User: A histidine sits on a strand of this ArsR family transcriptional regulator, at a site that also takes in helices and a loop. How do changes to a nanobody against it fare?

Target: MDKIFKALASEPRRRILHYLATEPMTVGEIADNFEMTMPSISKHLAVLREAELVREQKHGQYMLYSLMADRLTGQLYAFLSEFCPDARALVETRRNRRGRTRATAVAKPDQSAPAQ

Starting nanobody: QVQLQESGGGLVQAGGSLRLSCAVSGSISSFNGMGWYRQAPGKQREFVASILSDGVTFYRDSVKGRFTISRDNAKNTVYLQMNSLKPEDTAVYYCNAQKFTDPDGSTRVRYWGQGTQVTVSS

Predicted complex (target, then binder):
């Protein structure tokens, strides 16, 4: 959790995540969008990679970075659920909806529903 | 001289499926990746899915789990299987081929097809 908050505390890193939400990019492409040097972008990407918010993949002579959106949203919702019952309910709803669409809705969540 | 031709679009009811095809004139293996983009009226063209020459795939979050990109190198064709279609998937879908042209990878040239209309009625 500390690595995620450190990673998100930087405005340039939040902008990098925004660009990677549209498509995977090389360091050079990211740097051109920010008018920052490639070494500066590489330092930011290292922080994001250590936080597991981006994935790097070698493709020939190029390194492509992509957003790990499911990890980002999952980590933030898990954190909020520790402190807010409404966020905990939202996390359960998102997990159940995702499970129905991806796992062919094997189990119904009403077995764990609280007594009204 | 690269030509891309999309096909397989059409009208489909919500919840339905379509498979888009993109035939490439020339060798599909000469590109670093192939992708699908879409553009709804009055909106910017947006990324949908891509497949790299090593088989790695990327998806826009809103289509992940519903759409599958694949390729057939022998037929020089890329496919987009679209399942559980929603009205918000309505757009012109464009195929593209991608090639990095400089040593540091800062420039990616994209070759676009003509587009194929996908309309999802509710």
């Amino acid at each position: 959790m500390d690595k995620i908050f450190k990673a998100l505390a930087s405005e340039p890193r939040r902008r990098i995540l925004h660009y990677l939400a549209t498509e995977p990019m090389t360091v050079g492409e990211i740097a051109d969008n920010f008018e920052m040097t490639m070494p500066s972008i590489s330092k930011h990407l290292a922080v994001l990679r250590e936080a597991e918010l981006v994935r790097e993949q070698k493709h020939g002579q190029y390194m492509l970075y992509s957003l790990m959106a499911d990890r980002l949203t999952g980590q933030l919702y898990a954190f909020l659920s520790e402190f807010c019952p409404d966020a905990r309910a939202l996390v359960e709803t998102r997990r159940n909806r995702r499970g129905r669409t991806r796992a062919t809705a094997v189990a119904k969540p009403d077995q764990s529903a609280p007594a009204q | 001289q690269v030509q891309l031709q999309e096909s397989g679009g059409g009208l489909v009811q919500a919840g339905g499926s379509l498979r888009l095809s993109c035939a490439v004139s020339g060798s599909i293996s000469s590109f670093n990746g192939m992708g699908w983009y879409r553009q709804a009226p009055g909106k910017q063209r947006e990324f949908v899915a891509s497949i790299l020459s090593d088989g790695v795939t990327f998806y826009r979050d809103s289509v992940k789990g519903r759409f599958t990109i694949s390729r057939d190198n022998a037929k020089n064709t890329v496919y987009l299987q679209m399942n559980s279609l929603k009205p918000e998937d309505t757009a012109v879908y464009y195929c593209n081929a991608q090639k990095f042209t400089d040593p540091d990878g800062s420039t990616r040239v994209r070759y676009w097809g003509q587009g194929t209309q996908v309309t999802v009625s509710s």

Advisor: Every structure and binding change here comes from a computer model judging predicted interfaces, and none is measured. Each round is compared with the template, the best design so far. Numbering runs sequentially along each chain, with no antibody scheme.

User: What does F100I do in the nanobody's CDR3?

Advisor: The calculation disfavors it. An aromatic ring gives way to a branched aliphatic side chain, but neither design has a reliable placement on the target, so contacts cannot say why.

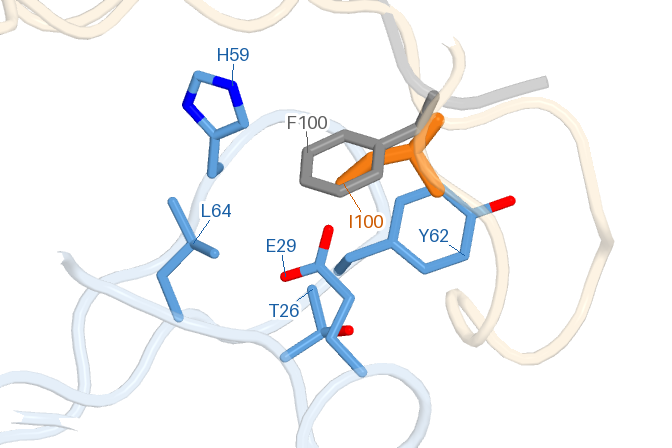
F100I near target Thr26, Tyr62 and Leu64, with the old side chain gray, the new one orange and target residues blue. These views use one predicted model apiece and draw its polar contacts as dashes; only those that persist from model to model count as bonds in the text.

User: And F100Q?

Advisor: The calculation is indifferent to it. The placement stays uncertain with a polar amide here, and the template keeps Phe100.

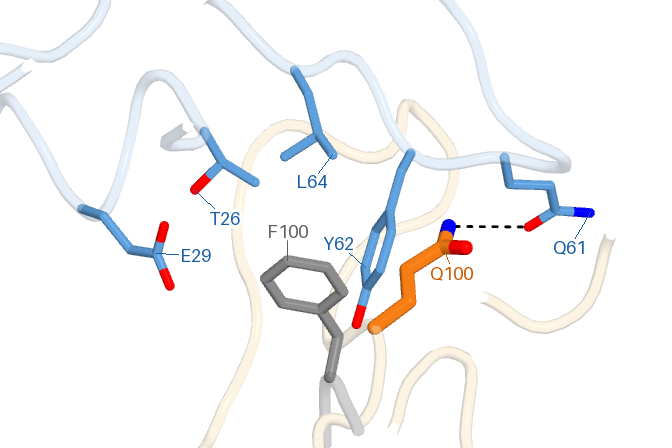
F100Q near target Thr26, Tyr62 and Leu64.

User: What about F100Y/R108K, both in CDR3?

Advisor: The pair is disfavored. Adding a hydroxyl and swapping one positive group for another are conservative changes, and without a dependable complex neither can be blamed.

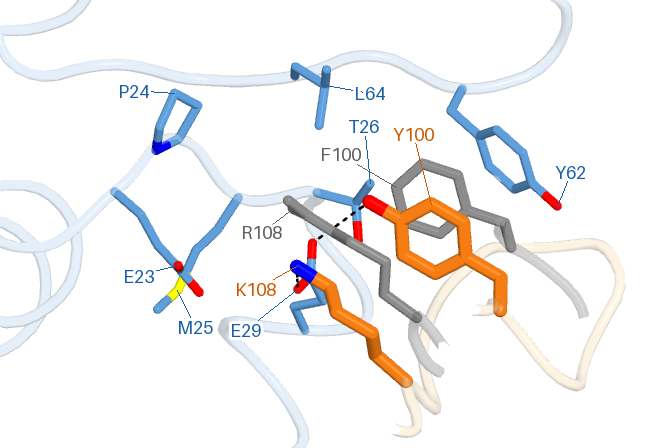
F100Y/R108K near target Glu23, Glu29 and Tyr62.

User: F58Y/R108L?

Advisor: This is disfavored too. CDR2 gains a hydroxyl and CDR3 loses a charge, with still no trustworthy interface to interpret.

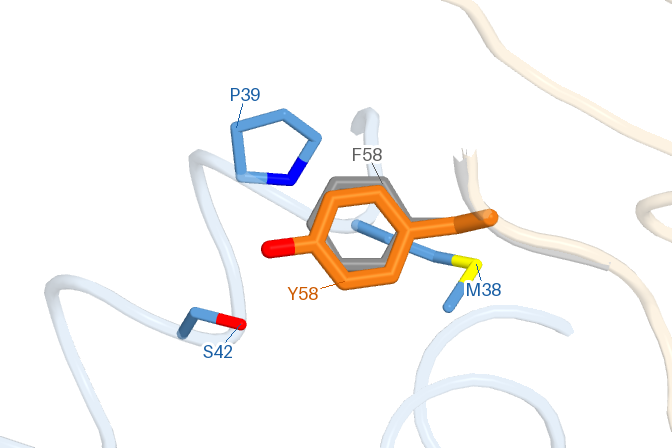
F58Y near target Met38, Pro39 and Ser42, with the old binder laid onto the new pose.

User: Suppose S53T, in CDR2, accompanies F100I.

Advisor: The calculation disfavors the combination, as it does F100I alone. The docking remains unresolved, and the starting sequence is still the template.

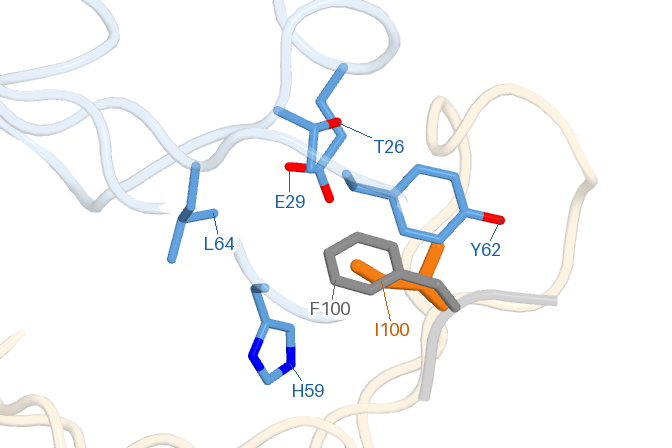
F100I near target Thr26, His59 and Leu64.

User: How does D54E/D102G fare?

Advisor: It is favored and becomes the template. A credible complex appears, with the longer Glu54 of CDR2 resting against the target's His59. Gly102, in CDR3, makes no lasting contact. Shedding a charge or freeing the loop could help there, but this round cannot divide the credit.

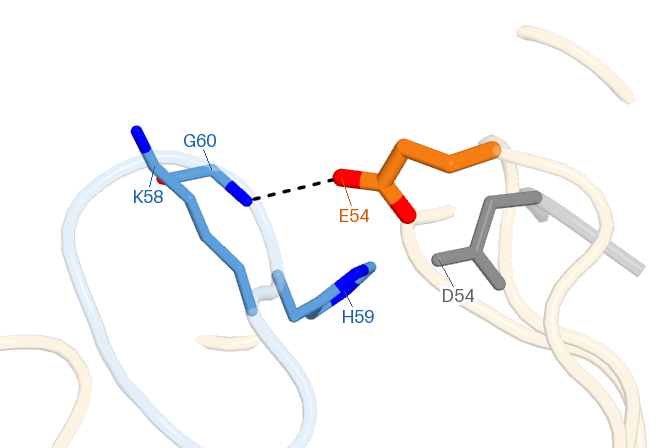
D54E near target Lys58, His59 and Gly60.

User: Next, S53D/G102D?

Advisor: The calculation disfavors it, and the complex becomes uncertain again. The template's Ser53 only grazes the target's His59, and Gly102 has no steady partner, so the cost may lie in added negative charge or altered loop shape.

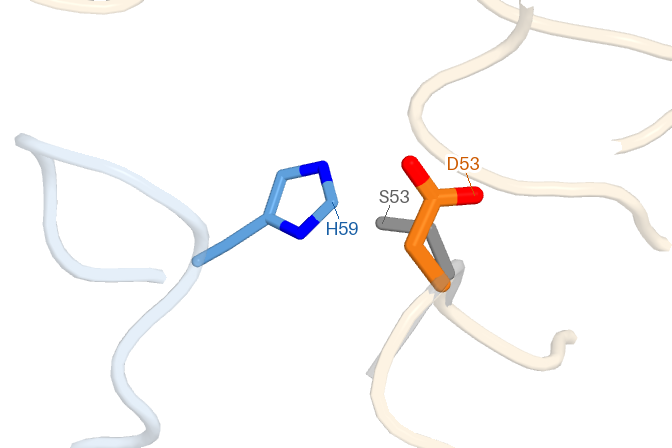
S53D near target His59, with the variant laid onto the earlier design's pose.

User: And S53T/E54D?

Advisor: It comes out about level, so the template stands. Asp54 hydrogen-bonds to the target's His59 where Glu54 leans on it, while Thr53 has no stable contact. The nanobody's Arg108 loses its salt bridge to target Glu23, so gain and loss may cancel.

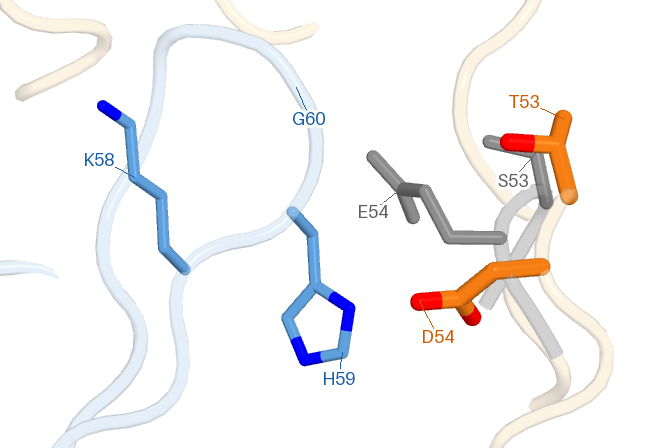
S53T/E54D near target Lys58, His59 and Gly60.

User: What about E54S alone?

Advisor: It is neither favored nor disfavored, and Glu54 stays. The short serine only brushes the target's His59, and the nanobody shifts. Its Ser53 now hydrogen-bonds to His59 and its Phe100 backbone to target Tyr62, while Arg108 parts from target Glu23. An acid at 54 seems dispensable, hinting that Gly102 matters in the earlier gain.

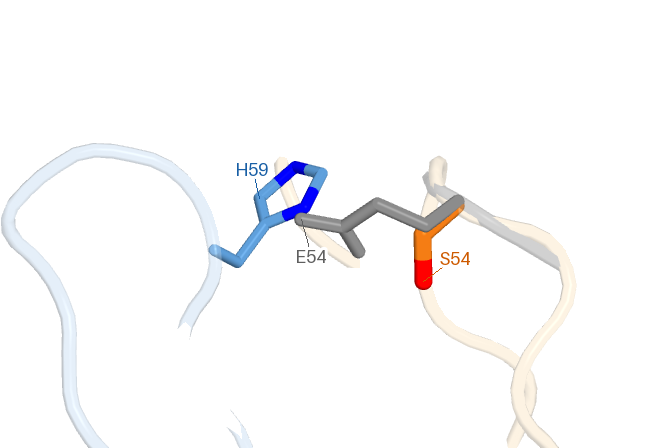
E54S near target His59, with the old binder laid onto the new pose.

User: What happens with R108K/R110N in CDR3?

Advisor: The calculation strongly disfavors it. In the template, Arg108 forms salt bridges with the target's Glu23 and Glu29 and hydrogen-bonds to its Pro24 backbone, while Arg110 also pairs with Glu23. The variant has no reliable placement. Lysine lacks arginine's broad hydrogen-bonding head and asparagine has no charge, so either could weaken this network.

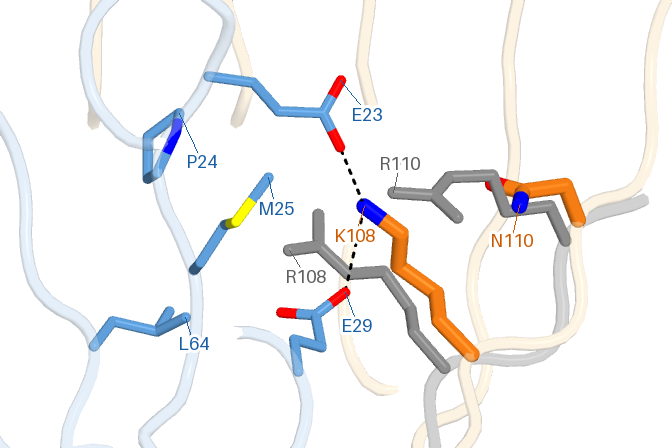
R108K/R110N near target Glu23, Pro24 and Glu29.

User: F58V?

Advisor: It is disfavored. The Phe58 ring lies against the target's Pro24 and Ser66, and with valine the docking turns doubtful. The smaller side chain probably cannot cover that surface.

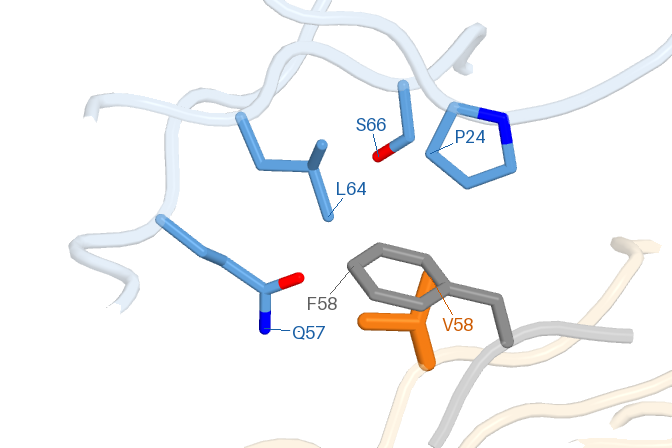
F58V near target Pro24, Gln57 and Ser66.

User: And F100N/R108M?

Advisor: This pair is heavily disfavored, with no dependable complex. Phe100 nestles against the target's Thr26, Tyr62 and Leu64, a largely nonpolar patch that seems ill suited to asparagine. Methionine cannot make Arg108's salt bridges. Both losses are plausible causes.

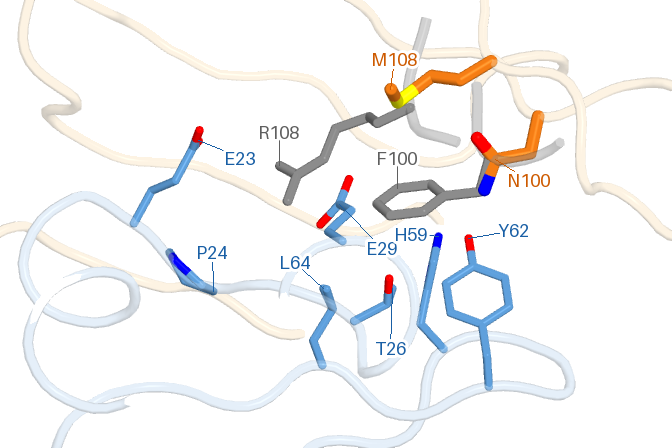
F100N/R108M near target Glu23, Glu29, Tyr62 and Leu64, with the variant laid onto the earlier design's pose.

User: What does D104Y do in CDR3?

Advisor: The calculation strongly favors it, making it the new template. Asp104 only skims the target's Tyr62, whereas Tyr104 settles against its Val27 and Met38 and makes backbone hydrogen bonds with its Thr26 and Gly28. The nanobody shifts, adding hydrogen bonds from its Asn32 to His59, its Phe100 backbone to Tyr62 and its Gly105 backbone to Thr26. A ring covering nonpolar side chains likely anchors the loop better than a small acid.

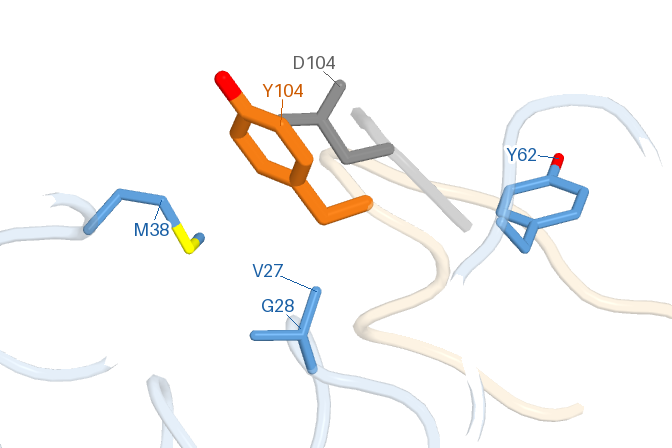
D104Y near target Val27, Gly28, Met38 and Tyr62, with the old binder laid onto the new pose.

User: How about S53G?

Advisor: It is strongly disfavored. Serine and glycine alike make only glancing contact with the target's His59, but the nanobody moves. Its Asn32 gains a backbone hydrogen bond to His59, while Phe100 loses its bond to target Tyr62 and Tyr104 leaves target Val27. Serine may hold CDR2 in a shape that positions the rest.

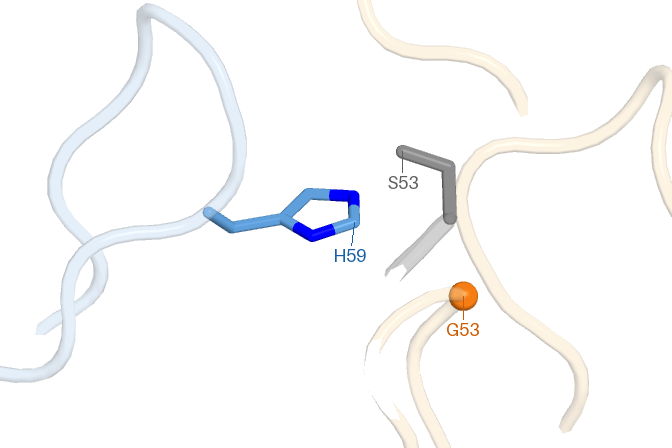
S53G near target His59.

User: R110L?

Advisor: The calculation disfavors it by a wide margin. Leucine cannot replace Arg110's salt bridge to the target's Glu23, and the placement becomes unreliable. As the only change, it suggests that this charge pair matters in its own right.

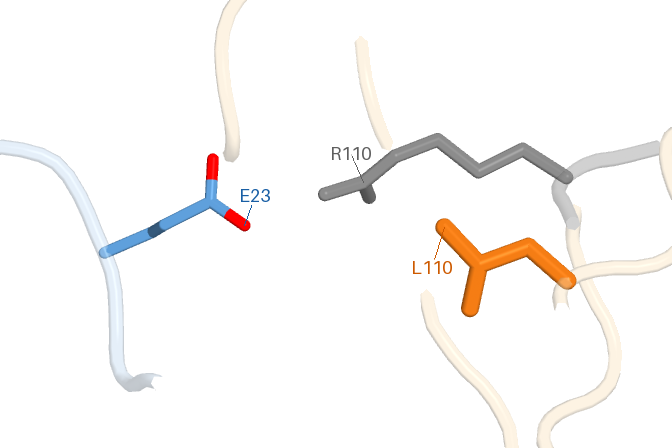
R110L near target Glu23.

User: And E54D/Y104S?

Advisor: This is strongly disfavored. Asp54 keeps the hydrogen bond and packing that Glu54 now has with the target's His59, but Ser104 gives up tyrosine's contacts and merely grazes target Tyr62. As the nanobody shifts, Phe58 reaches target Leu64, while Asn32 leaves His59 and Val56 leaves target Gln57. The missing ring is the likelier cause, though it is not isolated here.

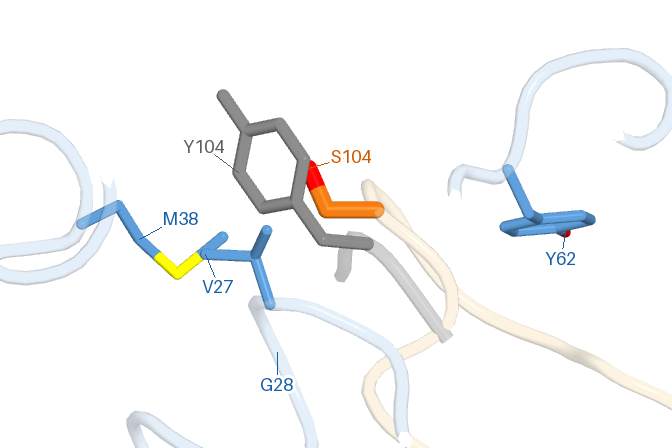
Y104S near target Val27, Gly28, Met38 and Tyr62.

User: What about S53G/S106K?

Advisor: The pair is sharply disfavored. In CDR3, Lys106 rests on the target's Gly28 as serine does, with no new salt bridge. Gly53 still just brushes target His59, Asn32 gains the backbone bond to it, and Tyr104 again slips off target Val27. This resembles S53G alone, so lysine's own effect is unclear.

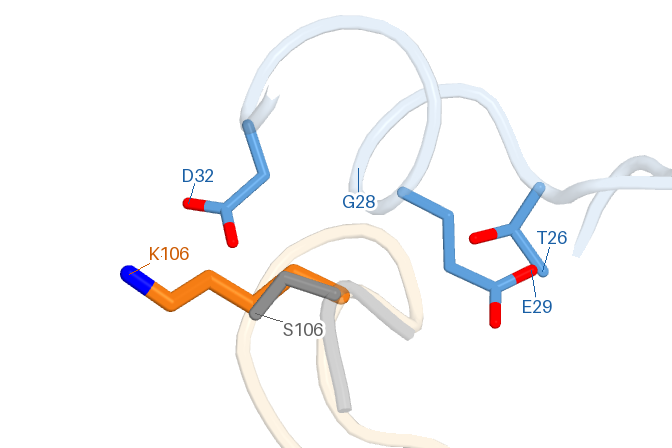
S106K near target Gly28, Glu29 and Asp32.

User: And G33A, in CDR1?

Advisor: The calculation favors it, and it joins the template. Neither residue holds a steady target contact, so contacts do not explain the gain. The nanobody shifts, perhaps because alanine restricts the backbone beside its Asn32.

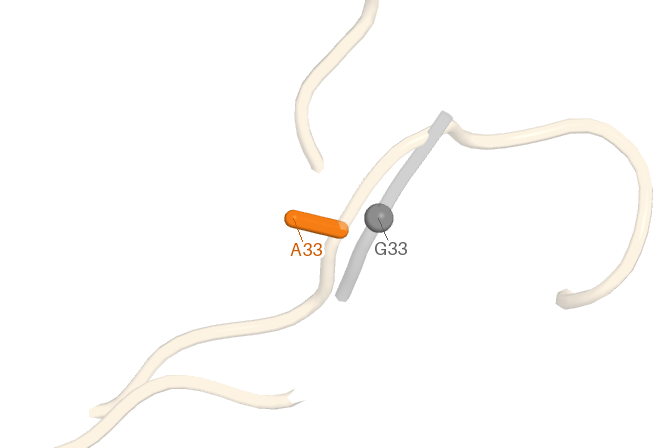
G33A, with no target residue close enough to be drawn.

User: Which design is best overall?

Advisor: The one carrying G33A/D54E/D102G/D104Y, which is strongly favored over the start and has a confidently predicted interface.

Its sequence: QVQLQESGGGLVQAGGSLRLSCAVSGSISSFNAMGWYRQAPGKQREFVASILSEGVTFYRDSVKGRFTISRDNAKNTVYLQMNSLKPEDTAVYYCNAQKFTGPYGSTRVRYWGQGTQVTVSS

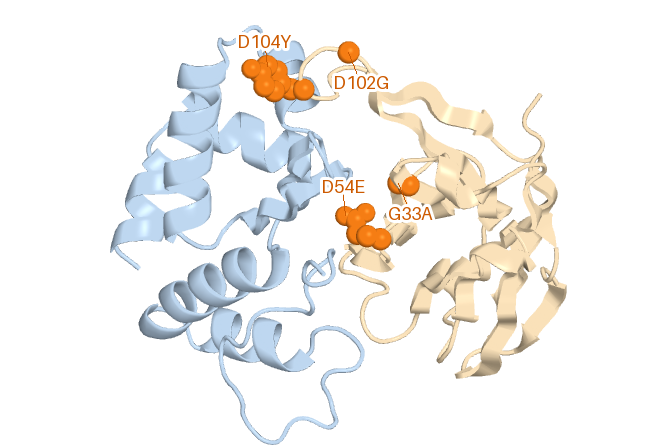
The whole final complex, target pale blue and binder pale orange, with side chains that differ from the start as orange spheres.

User: What does this target want from a binder?

Advisor: The predictions favor arginines at nanobody positions 108 and 110 facing the target's Glu23, with Arg108 also reaching Glu29. They favor aromatic rings as well: Tyr104 on the target's Val27 and Met38, Phe100 on its Thr26, Tyr62 and Leu64, and Phe58 on its Pro24 and Ser66. The evidence for Phe100 is less clean, since its single changes come only before a credible complex appears.

The target's His59 is met by the nanobody's Asn32, Leu52 and Glu54, and position 54 appears to tolerate other polar side chains. Framework Tyr37 and Phe47 also contact target Glu23, but are untested. Ser53, Ala33 and probably Gly102 seem to help indirectly, through loop shape.

What the predictions advise against is removing the arginines, shrinking the rings at 58 or 104, and placing glycine at 53.